# Designing a minibinder for a Bradyrhizobium multiubiquitin domain-containing protein

Target, a multiubiquitin domain-containing protein from an unclassified Bradyrhizobium (possibly a single domain of it): MTNNDSRGSDHGDHGQQGPGGNEGSGGQGHDDQFTIVVNGRSKKWTKDKISYDELVALSGLPLPEGPNPGFTITYHNGPDHTDGTVVPGQSVKVRNGMIFNVTPTNQS

Starting binder: SSLSEEEEFNLEIMLEAIAIAKDNKENKEEIIKHLEALGLSGTELMKLFTEVFDEVLAENGISPDDTDKVSNDDLEKIFKQVGETVLERILSQ

Predicted structure:
Amino acid sequence: MTNNDSRGSDHGDHGQQGPGGNEGSGGQGHDDQFTIVVNGRSKKWTKDKISYDELVALSGLPLPEGPNPGFTITYHNGPDHTDGTVVPGQSVKVRNGMIFNVTPTNQS
Amino acid sequence: SSLSEEEEFNLEIMLEAIAIAKDNKENKEEIIKHLEALGLSGTELMKLFTEVFDEVLAENGISPDDTDKVSNDDLEKIFKQVGETVLERILSQ
């Protein structure tokens, strides 16, 4: 397992400022949990985005049979109080109170 | 049976969600038979759920723009109320 440590090497020193006094380094713990709905079931979600694959996983639905198996995913009460869809390979920003509906599809 | 696989699948998923909101007190088979007797599709159930959600927000004086300001505990209560209301409307038909 390799660590993902790719970093920009941009370093812009423009001269020194006097050191600030004590620095606080305990700025972690902004664990905003979202309460969302997937197929009528409330779920907790901690990430700012949710993907098509993650929504399918939360739904617990098996892949449907048919020539073009997949899912149709719609949402209500998304960012800026919008409705929309999530297509394969897409992620959408999560908003508290967002409602997702995951529906199997086997359309040709 | 006359339902397509997709319709039957959608119906089952929405019924499980509603039953969870109602604490699973109703028999799943009875609910399915009732919905079939009404001719209600999974798509219509999903639409009803979203409409009831908007109604419950309005009843609680919550603007749709303000759901980010609602506590997670209150949202859980709202979503439970939505599921219960959907189920009550379905079962009262």

All structures and outcomes here come from computation, not from experiment.

Variant 1. What does E16N + F53L + N72E do to the starting binder? Its E16 forms a salt bridge with target R41, F53 rests on target H76, N77 and I99, and N72 hydrogen-bonds to target T35, N96 and the Q33 backbone. Result: Predicted binding is much weaker, and the binder cannot be placed reliably. A salt bridge, an aromatic ring and an amide donor go together, so no single cause stands out.

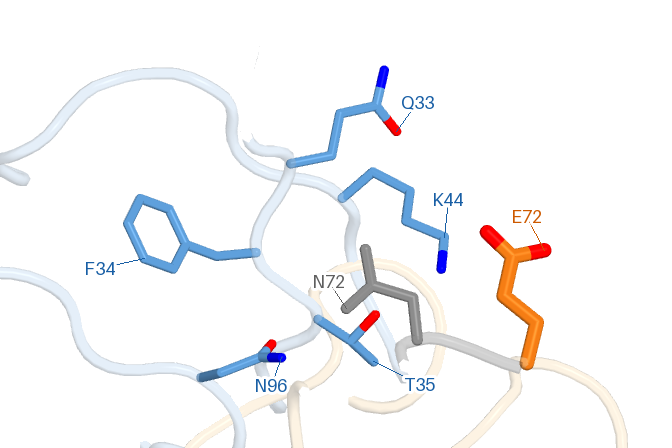
Binder N72E with target Q33, T35 and N96, showing the old side chain in gray, the new one in orange and target residues in blue. Only one of the repeated predictions is pictured each time, with dashes for its possible hydrogen bonds; the text counts only contacts that most of the models share.

Variant 2. How does D68E + F79M fare? Binder loop residue D68 lies against target R95, pairs with its charge and hydrogen-bonds to the N96 backbone, while F79 covers target T35, V37, G97 and I99. Result: The modelled interaction gets weaker. E68 keeps the salt bridge but loses the backbone bond, and M79 reaches only V37. Binder D65 and N72 also lose hydrogen bonds, suggesting that the longer acid may unsettle the loop.

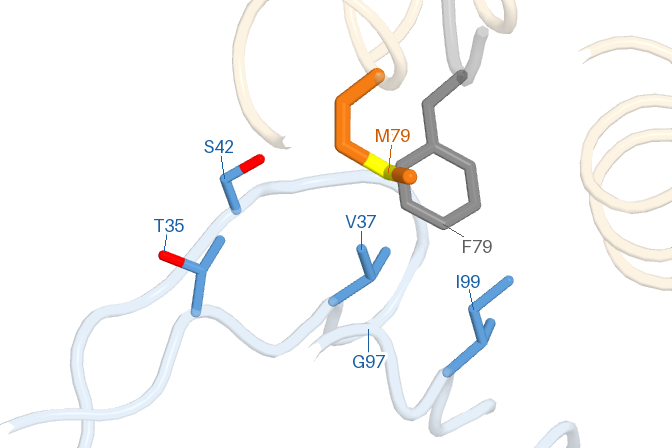
Binder F79M with target T35, V37, G97 and I99.

Variant 3. What follows from F49M + L75A? In the binder, F49 of helix 3 sits on target V37, G40 and I99, and L75 of helix 4 meets target T35, N96 and G97. Result: Computed binding goes down sharply, with no dependable pose. Trimming both side chains probably leaves this largely nonpolar surface poorly covered.

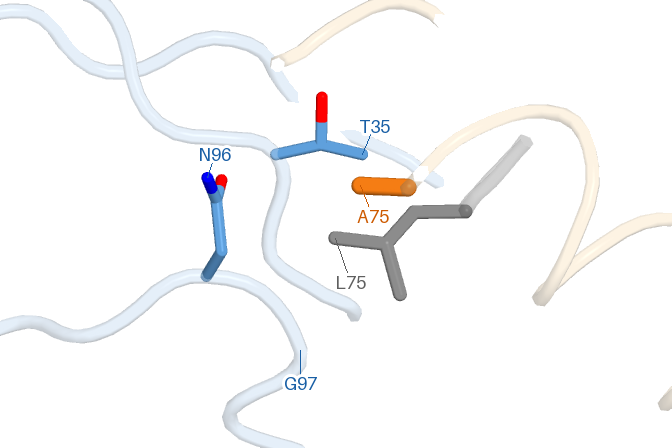
Binder L75A with target T35, N96 and G97.

Variant 4. What about I13L + F53L + E76D? Binder I13 touches target N39 and L61, and F53 lies on target H76, N77 and I99. Binder E76 contacts target T35, hydrogen-bonds to S42 and forms a salt bridge with K44. Result: This variant comes out far behind in the prediction, and its placement is uncertain. Sharing F53L with variant 1, it hints that the ring matters, though the shorter acid may also cost reach.

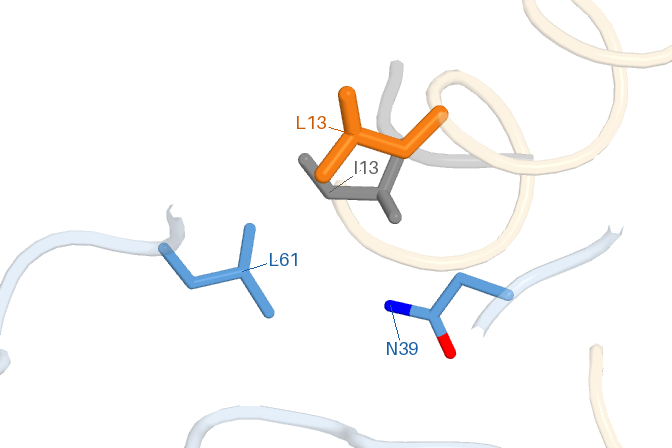
Binder I13L with target N39 and L61.

Variant 5. How does E6S + F53R + E76I compare? Binder E6 grazes target T103 through N106, F53 covers target H76, N77 and I99, and E76 meets target T35, S42 and K44. Result: The combination is predicted to be strongly deleterious, and no convincing complex forms. Arginine brings charge toward nonpolar target I99, and isoleucine cannot pair with K44; either could contribute.

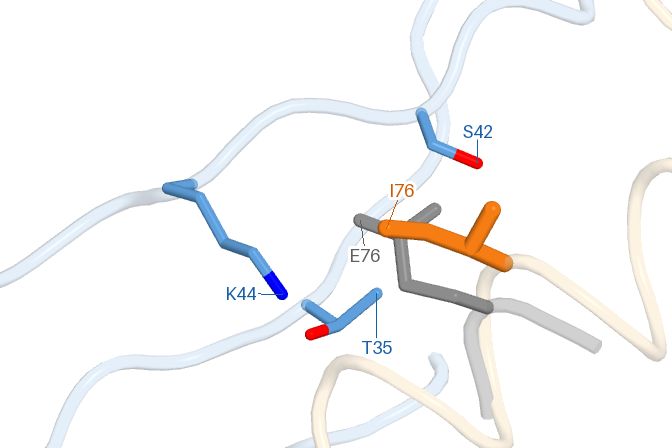
Binder E76I with target T35, S42 and K44.

Variant 6. What happens with F9L + F79L? Binder F9 in helix 1 leans on target L61 and P62, and F79 spans target T35, V37, G97 and I99. Result: Predicted binding is about the same, so the starting binder remains the working design. L9 keeps its contacts, while L79 retains only V37. M79 narrows the footprint in the same way, which makes D68E the likelier culprit in variant 2.

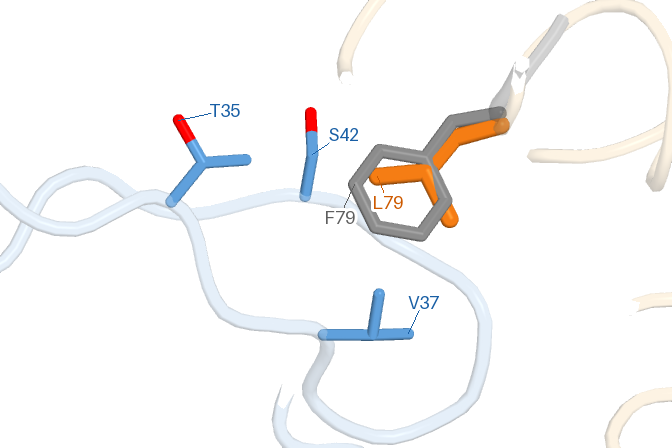
Binder F79L with target T35, V37 and S42.

Variant 7. Where does I20E + F49M + D68Y lead? Binder I20 brushes target R41, F49 rests on target V37, G40 and I99, and D68 engages target R95 and N96. Result: The modelled interaction gets much weaker, leaving no trustworthy pose. Losing the ring at 49 and losing the charge at 68 are both plausible causes.

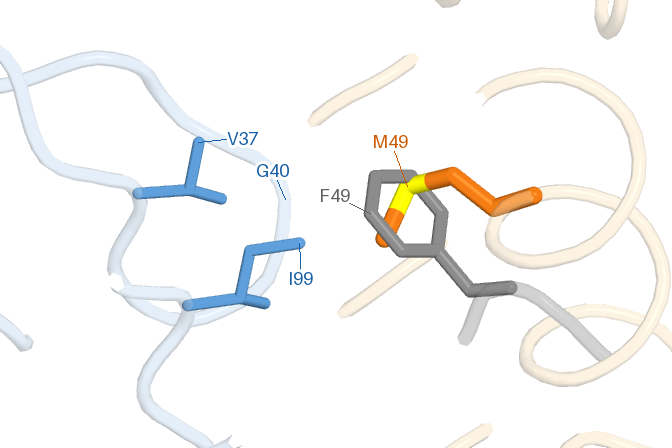
Binder F49M with target V37, G40 and I99.

Variant 8. What is the effect of I13L + D68N? Binder I13 contacts target N39 and L61, and D68 has its salt bridge to target R95 and its bond to the N96 backbone. Result: Computed binding goes down. N68 keeps the backbone bond but, being uncharged, loses the salt bridge, and L13 makes no lasting contact. Binder E76 also loses its pairing with target K44, so lost charge pairs may explain the drop.

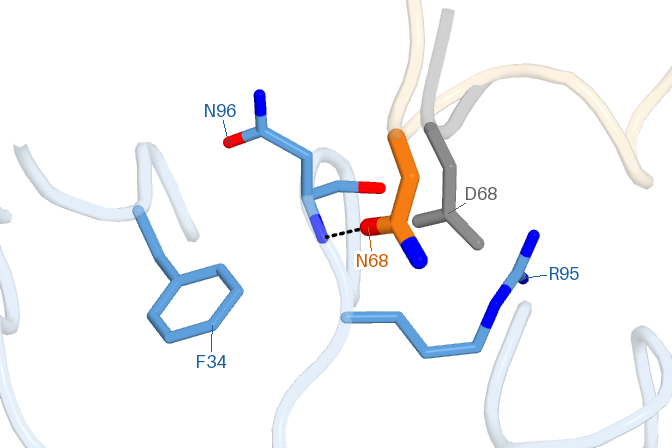
Binder D68N with target R95 and N96.

Variant 9. What comes of T50N + F53Y? Both binder positions lie on helix 3 and touch target H76, with F53 also reaching N77 and I99. Result: Predicted binding is stronger, and this becomes the working design. N50 stays on H76, while Y53 meets N77, G97 and I99 and hydrogen-bonds to the G97 backbone. Added polarity may suit this partly polar patch, but the two effects cannot be separated.

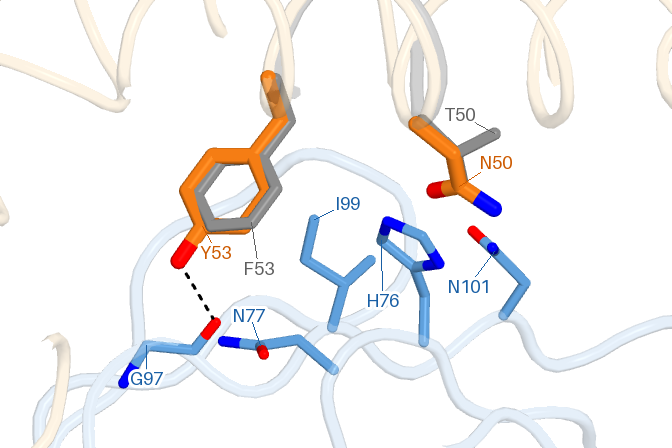
Binder T50N + F53Y with target H76, N77, G97, I99 and N101.

Variant 10. How does P64L + D68K perform? Binder P64 lies on target H81 and bonds through its backbone to R95, while D68 engages target R95 and N96. Result: The pair comes out behind in the prediction. L64 adds contact with target N77, but K68 merely skims N96, and binder T67 loses its hydrogen bond to R95. A positive charge is probably unwelcome beside that arginine.

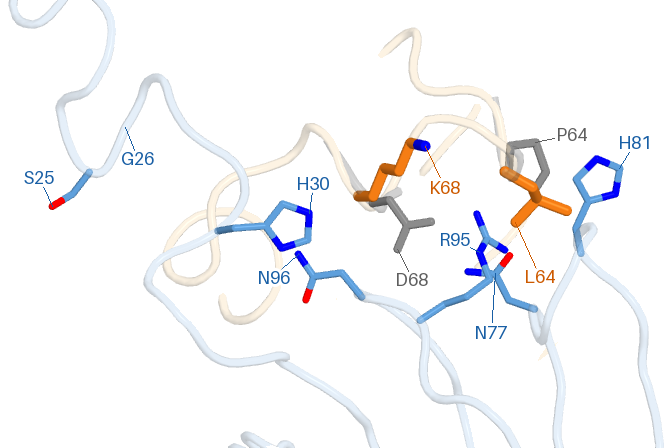
Binder P64L + D68K with target N77, H81, R95 and N96.

Variant 11. What does A17V + D68T + E76P do? In the working design, A17 only brushes target N39, while D68 and E76 form salt bridges with target R95 and K44. Result: Computed binding falls steeply, and the pose is unresolved. Both acids are gone, and proline may also distort helix 4.

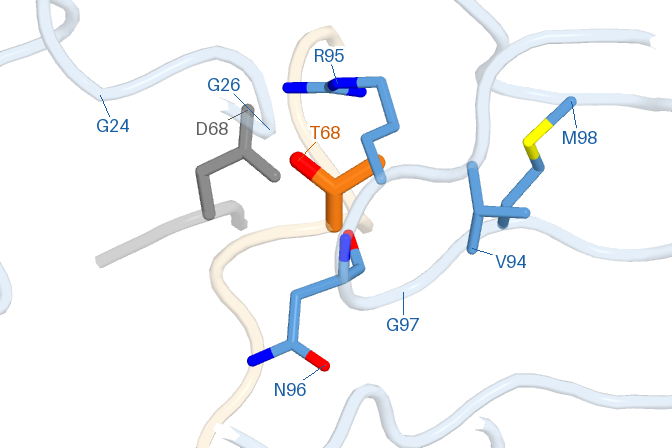
Binder D68T with target R95, N96 and G97.

Variant 12. And A17Y + D68F? Binder A17 sits lightly against target N39, and D68 pairs with target R95 and bonds to the N96 backbone. Result: Predicted binding is far weaker, without a reliable placement. Phenylalanine can make neither of the polar links, and tyrosine may be too bulky at 17.

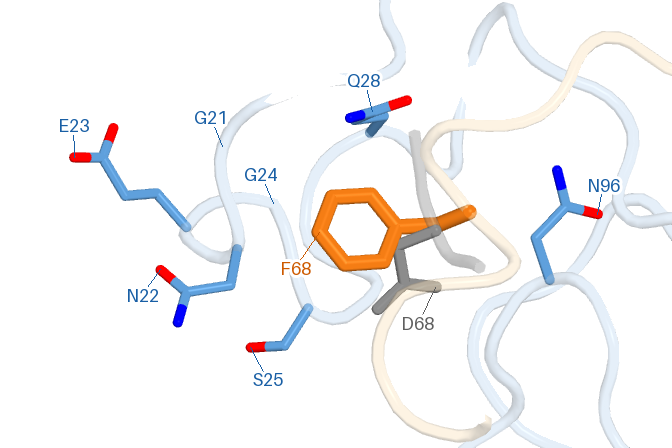
Binder D68F with target N22, E23, G24, S25 and N96.

Variant 13. What changes with F9A + I13L? In the working design, F9 rests on target P104, and I13 grazes target N39 and V102. Result: The pair is predicted to be neutral and is not kept. A9 makes only glancing contact, while L13 settles on target L61 and binder E16 pairs with target R41. Helix 1 seems able to trade contacts, which casts more suspicion on D68N in variant 8.

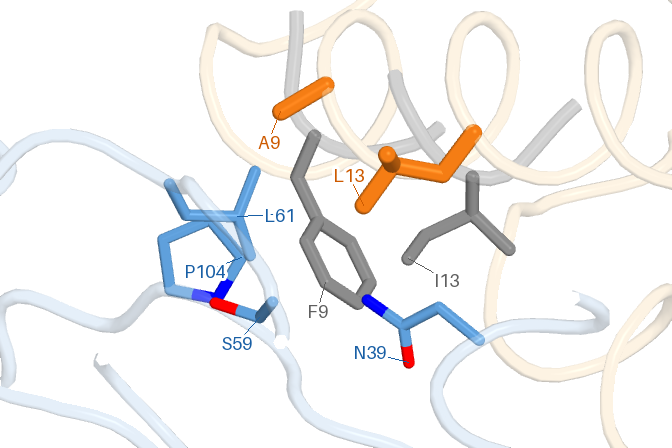
Binder F9A + I13L with target N39, L61 and P104.

Variant 14. How does E5D + Y53F turn out? Binder E5 has no persistent target contact, while Y53 lies on target N77, G97 and I99 and bonds to the G97 backbone. Result: Computed binding hardly changes, and the working design keeps E5 and Y53. D5 likewise makes no lasting contact, and F53 retains N77 and I99 but loses G97. The hydroxyl thus looks dispensable, so T50N may matter in variant 9.

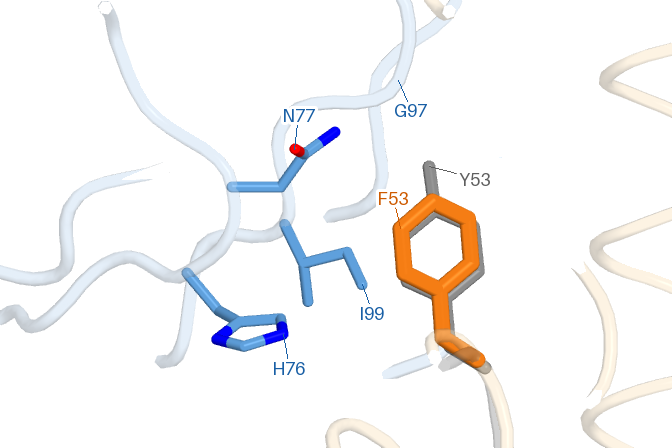
Binder Y53F with target H76, N77, G97 and I99.

Variant 15. What follows from I20V + D65S + T67Y? Binder I20 skims target R41, the D65 backbone bonds to target R95, and T67 hydrogen-bonds to target N77, R95 and the N96 backbone. Result: The modelled interaction gets much weaker. Y67 simply leans on N77, S65 grazes H81, V20 loses touch, and binder D68 gives up its bond to N96. The loop's hydrogen-bond network largely unravels, perhaps because tyrosine cannot fit where threonine does.

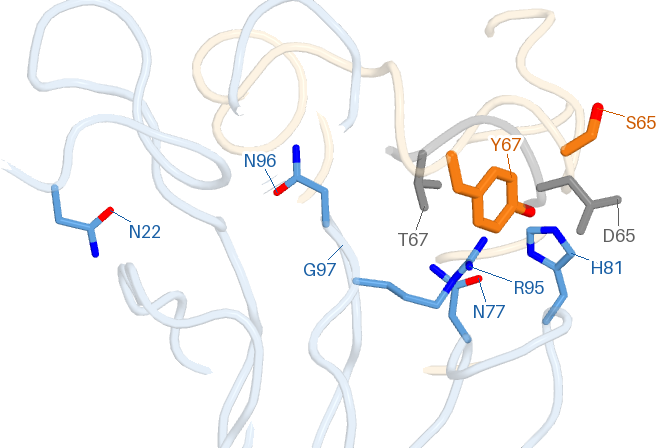
Binder D65S + T67Y with target N77, H81, R95 and N96.

Variant 16. What about A17G + D65Y + L75M? Binder A17 brushes target N39, D65 bonds through its backbone to target R95, and L75 sits on target T35, N96 and G97. Result: This variant comes out ahead in the prediction and becomes the working design. Y65 keeps the backbone bond and adds contact with target D80 and H81, M75 lies on T35 and G97, and G17 touches N39, G40 and R41 lightly. Replacing an acid near target D80 with a ring may help, though no substitution is isolated.

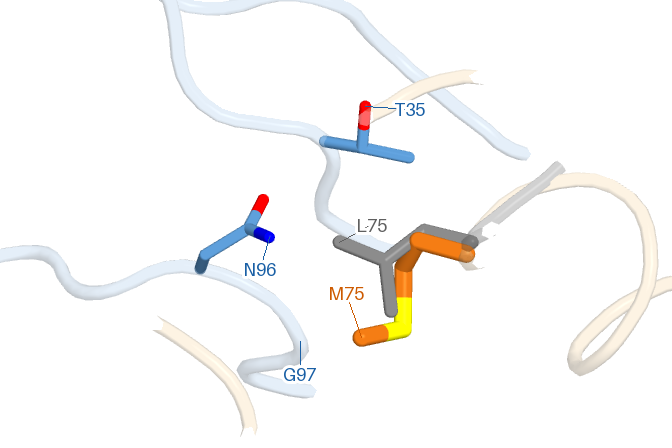
Binder L75M with target T35, N96 and G97.

Variant 17. How does F49Y + V70N fare? Binder F49 covers target V37, G40 and I99, and the V70 backbone bonds to target N96. Result: Predicted binding is weaker. Both new residues keep these contacts, so their own contacts do not explain the drop. Elsewhere, binder N10, M75 and F79 lose touch with target P104, G97 and I36 respectively, hinting at a shift in fit.

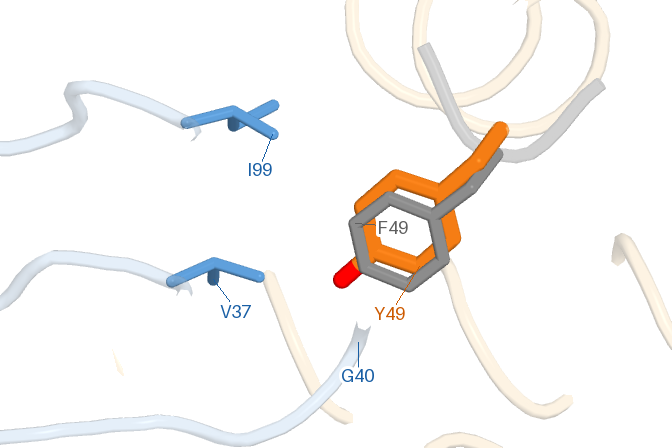
Binder F49Y with target V37, G40 and I99.

The best design is variant 16, carrying A17G + T50N + F53Y + D65Y + L75M. Its predicted binding is much stronger than that of the starting binder, and its interface is modelled with confidence.

Final binder: SSLSEEEEFNLEIMLEGIAIAKDNKENKEEIIKHLEALGLSGTELMKLFNEVYDEVLAENGISPYDTDKVSNDDMEKIFKQVGETVLERILSQ

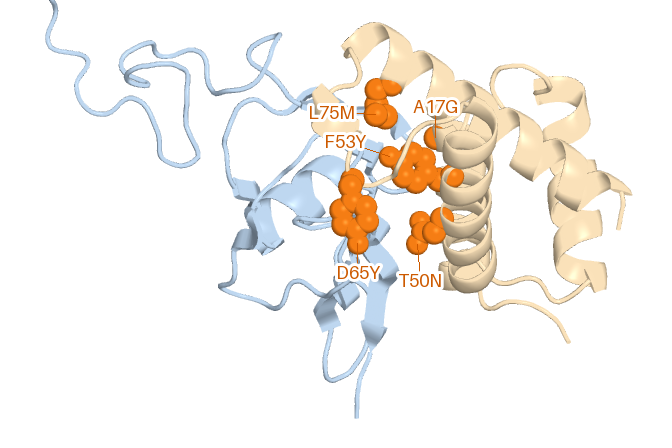
The whole final complex, with the target in pale blue, the binder in pale orange and side chains that differ from the start as orange spheres.

What does this target want from a binder? The predictions favor nonpolar cover over target T35, V37, G97 and I99: phenylalanine at binder position 49, an aromatic ring at 53, methionine or leucine at 75, and phenylalanine or leucine at 79. At the edge of this patch they favor N50, which in the final model touches target H76 and hydrogen-bonds to N101.

They also favor a closely fitted polar loop against target N77, R95 and N96, with small, hydrogen-bonding T67 and short, acidic D68. Every variant replacing D68 comes out behind in the prediction, although each carries other substitutions. Nearby, Y65 covers target D80 and H81, while on helix 4, E76 supplies a charge partner for target K44. Binder positions 9 and 13 appear more forgiving.

The predictions argue against removing the ring at 49 or 53, adding bulk at 17 or 67, shrinking 75 to alanine, or giving up the charge or length of the acids at 68 and 76, though each of these warnings rests on combined substitutions.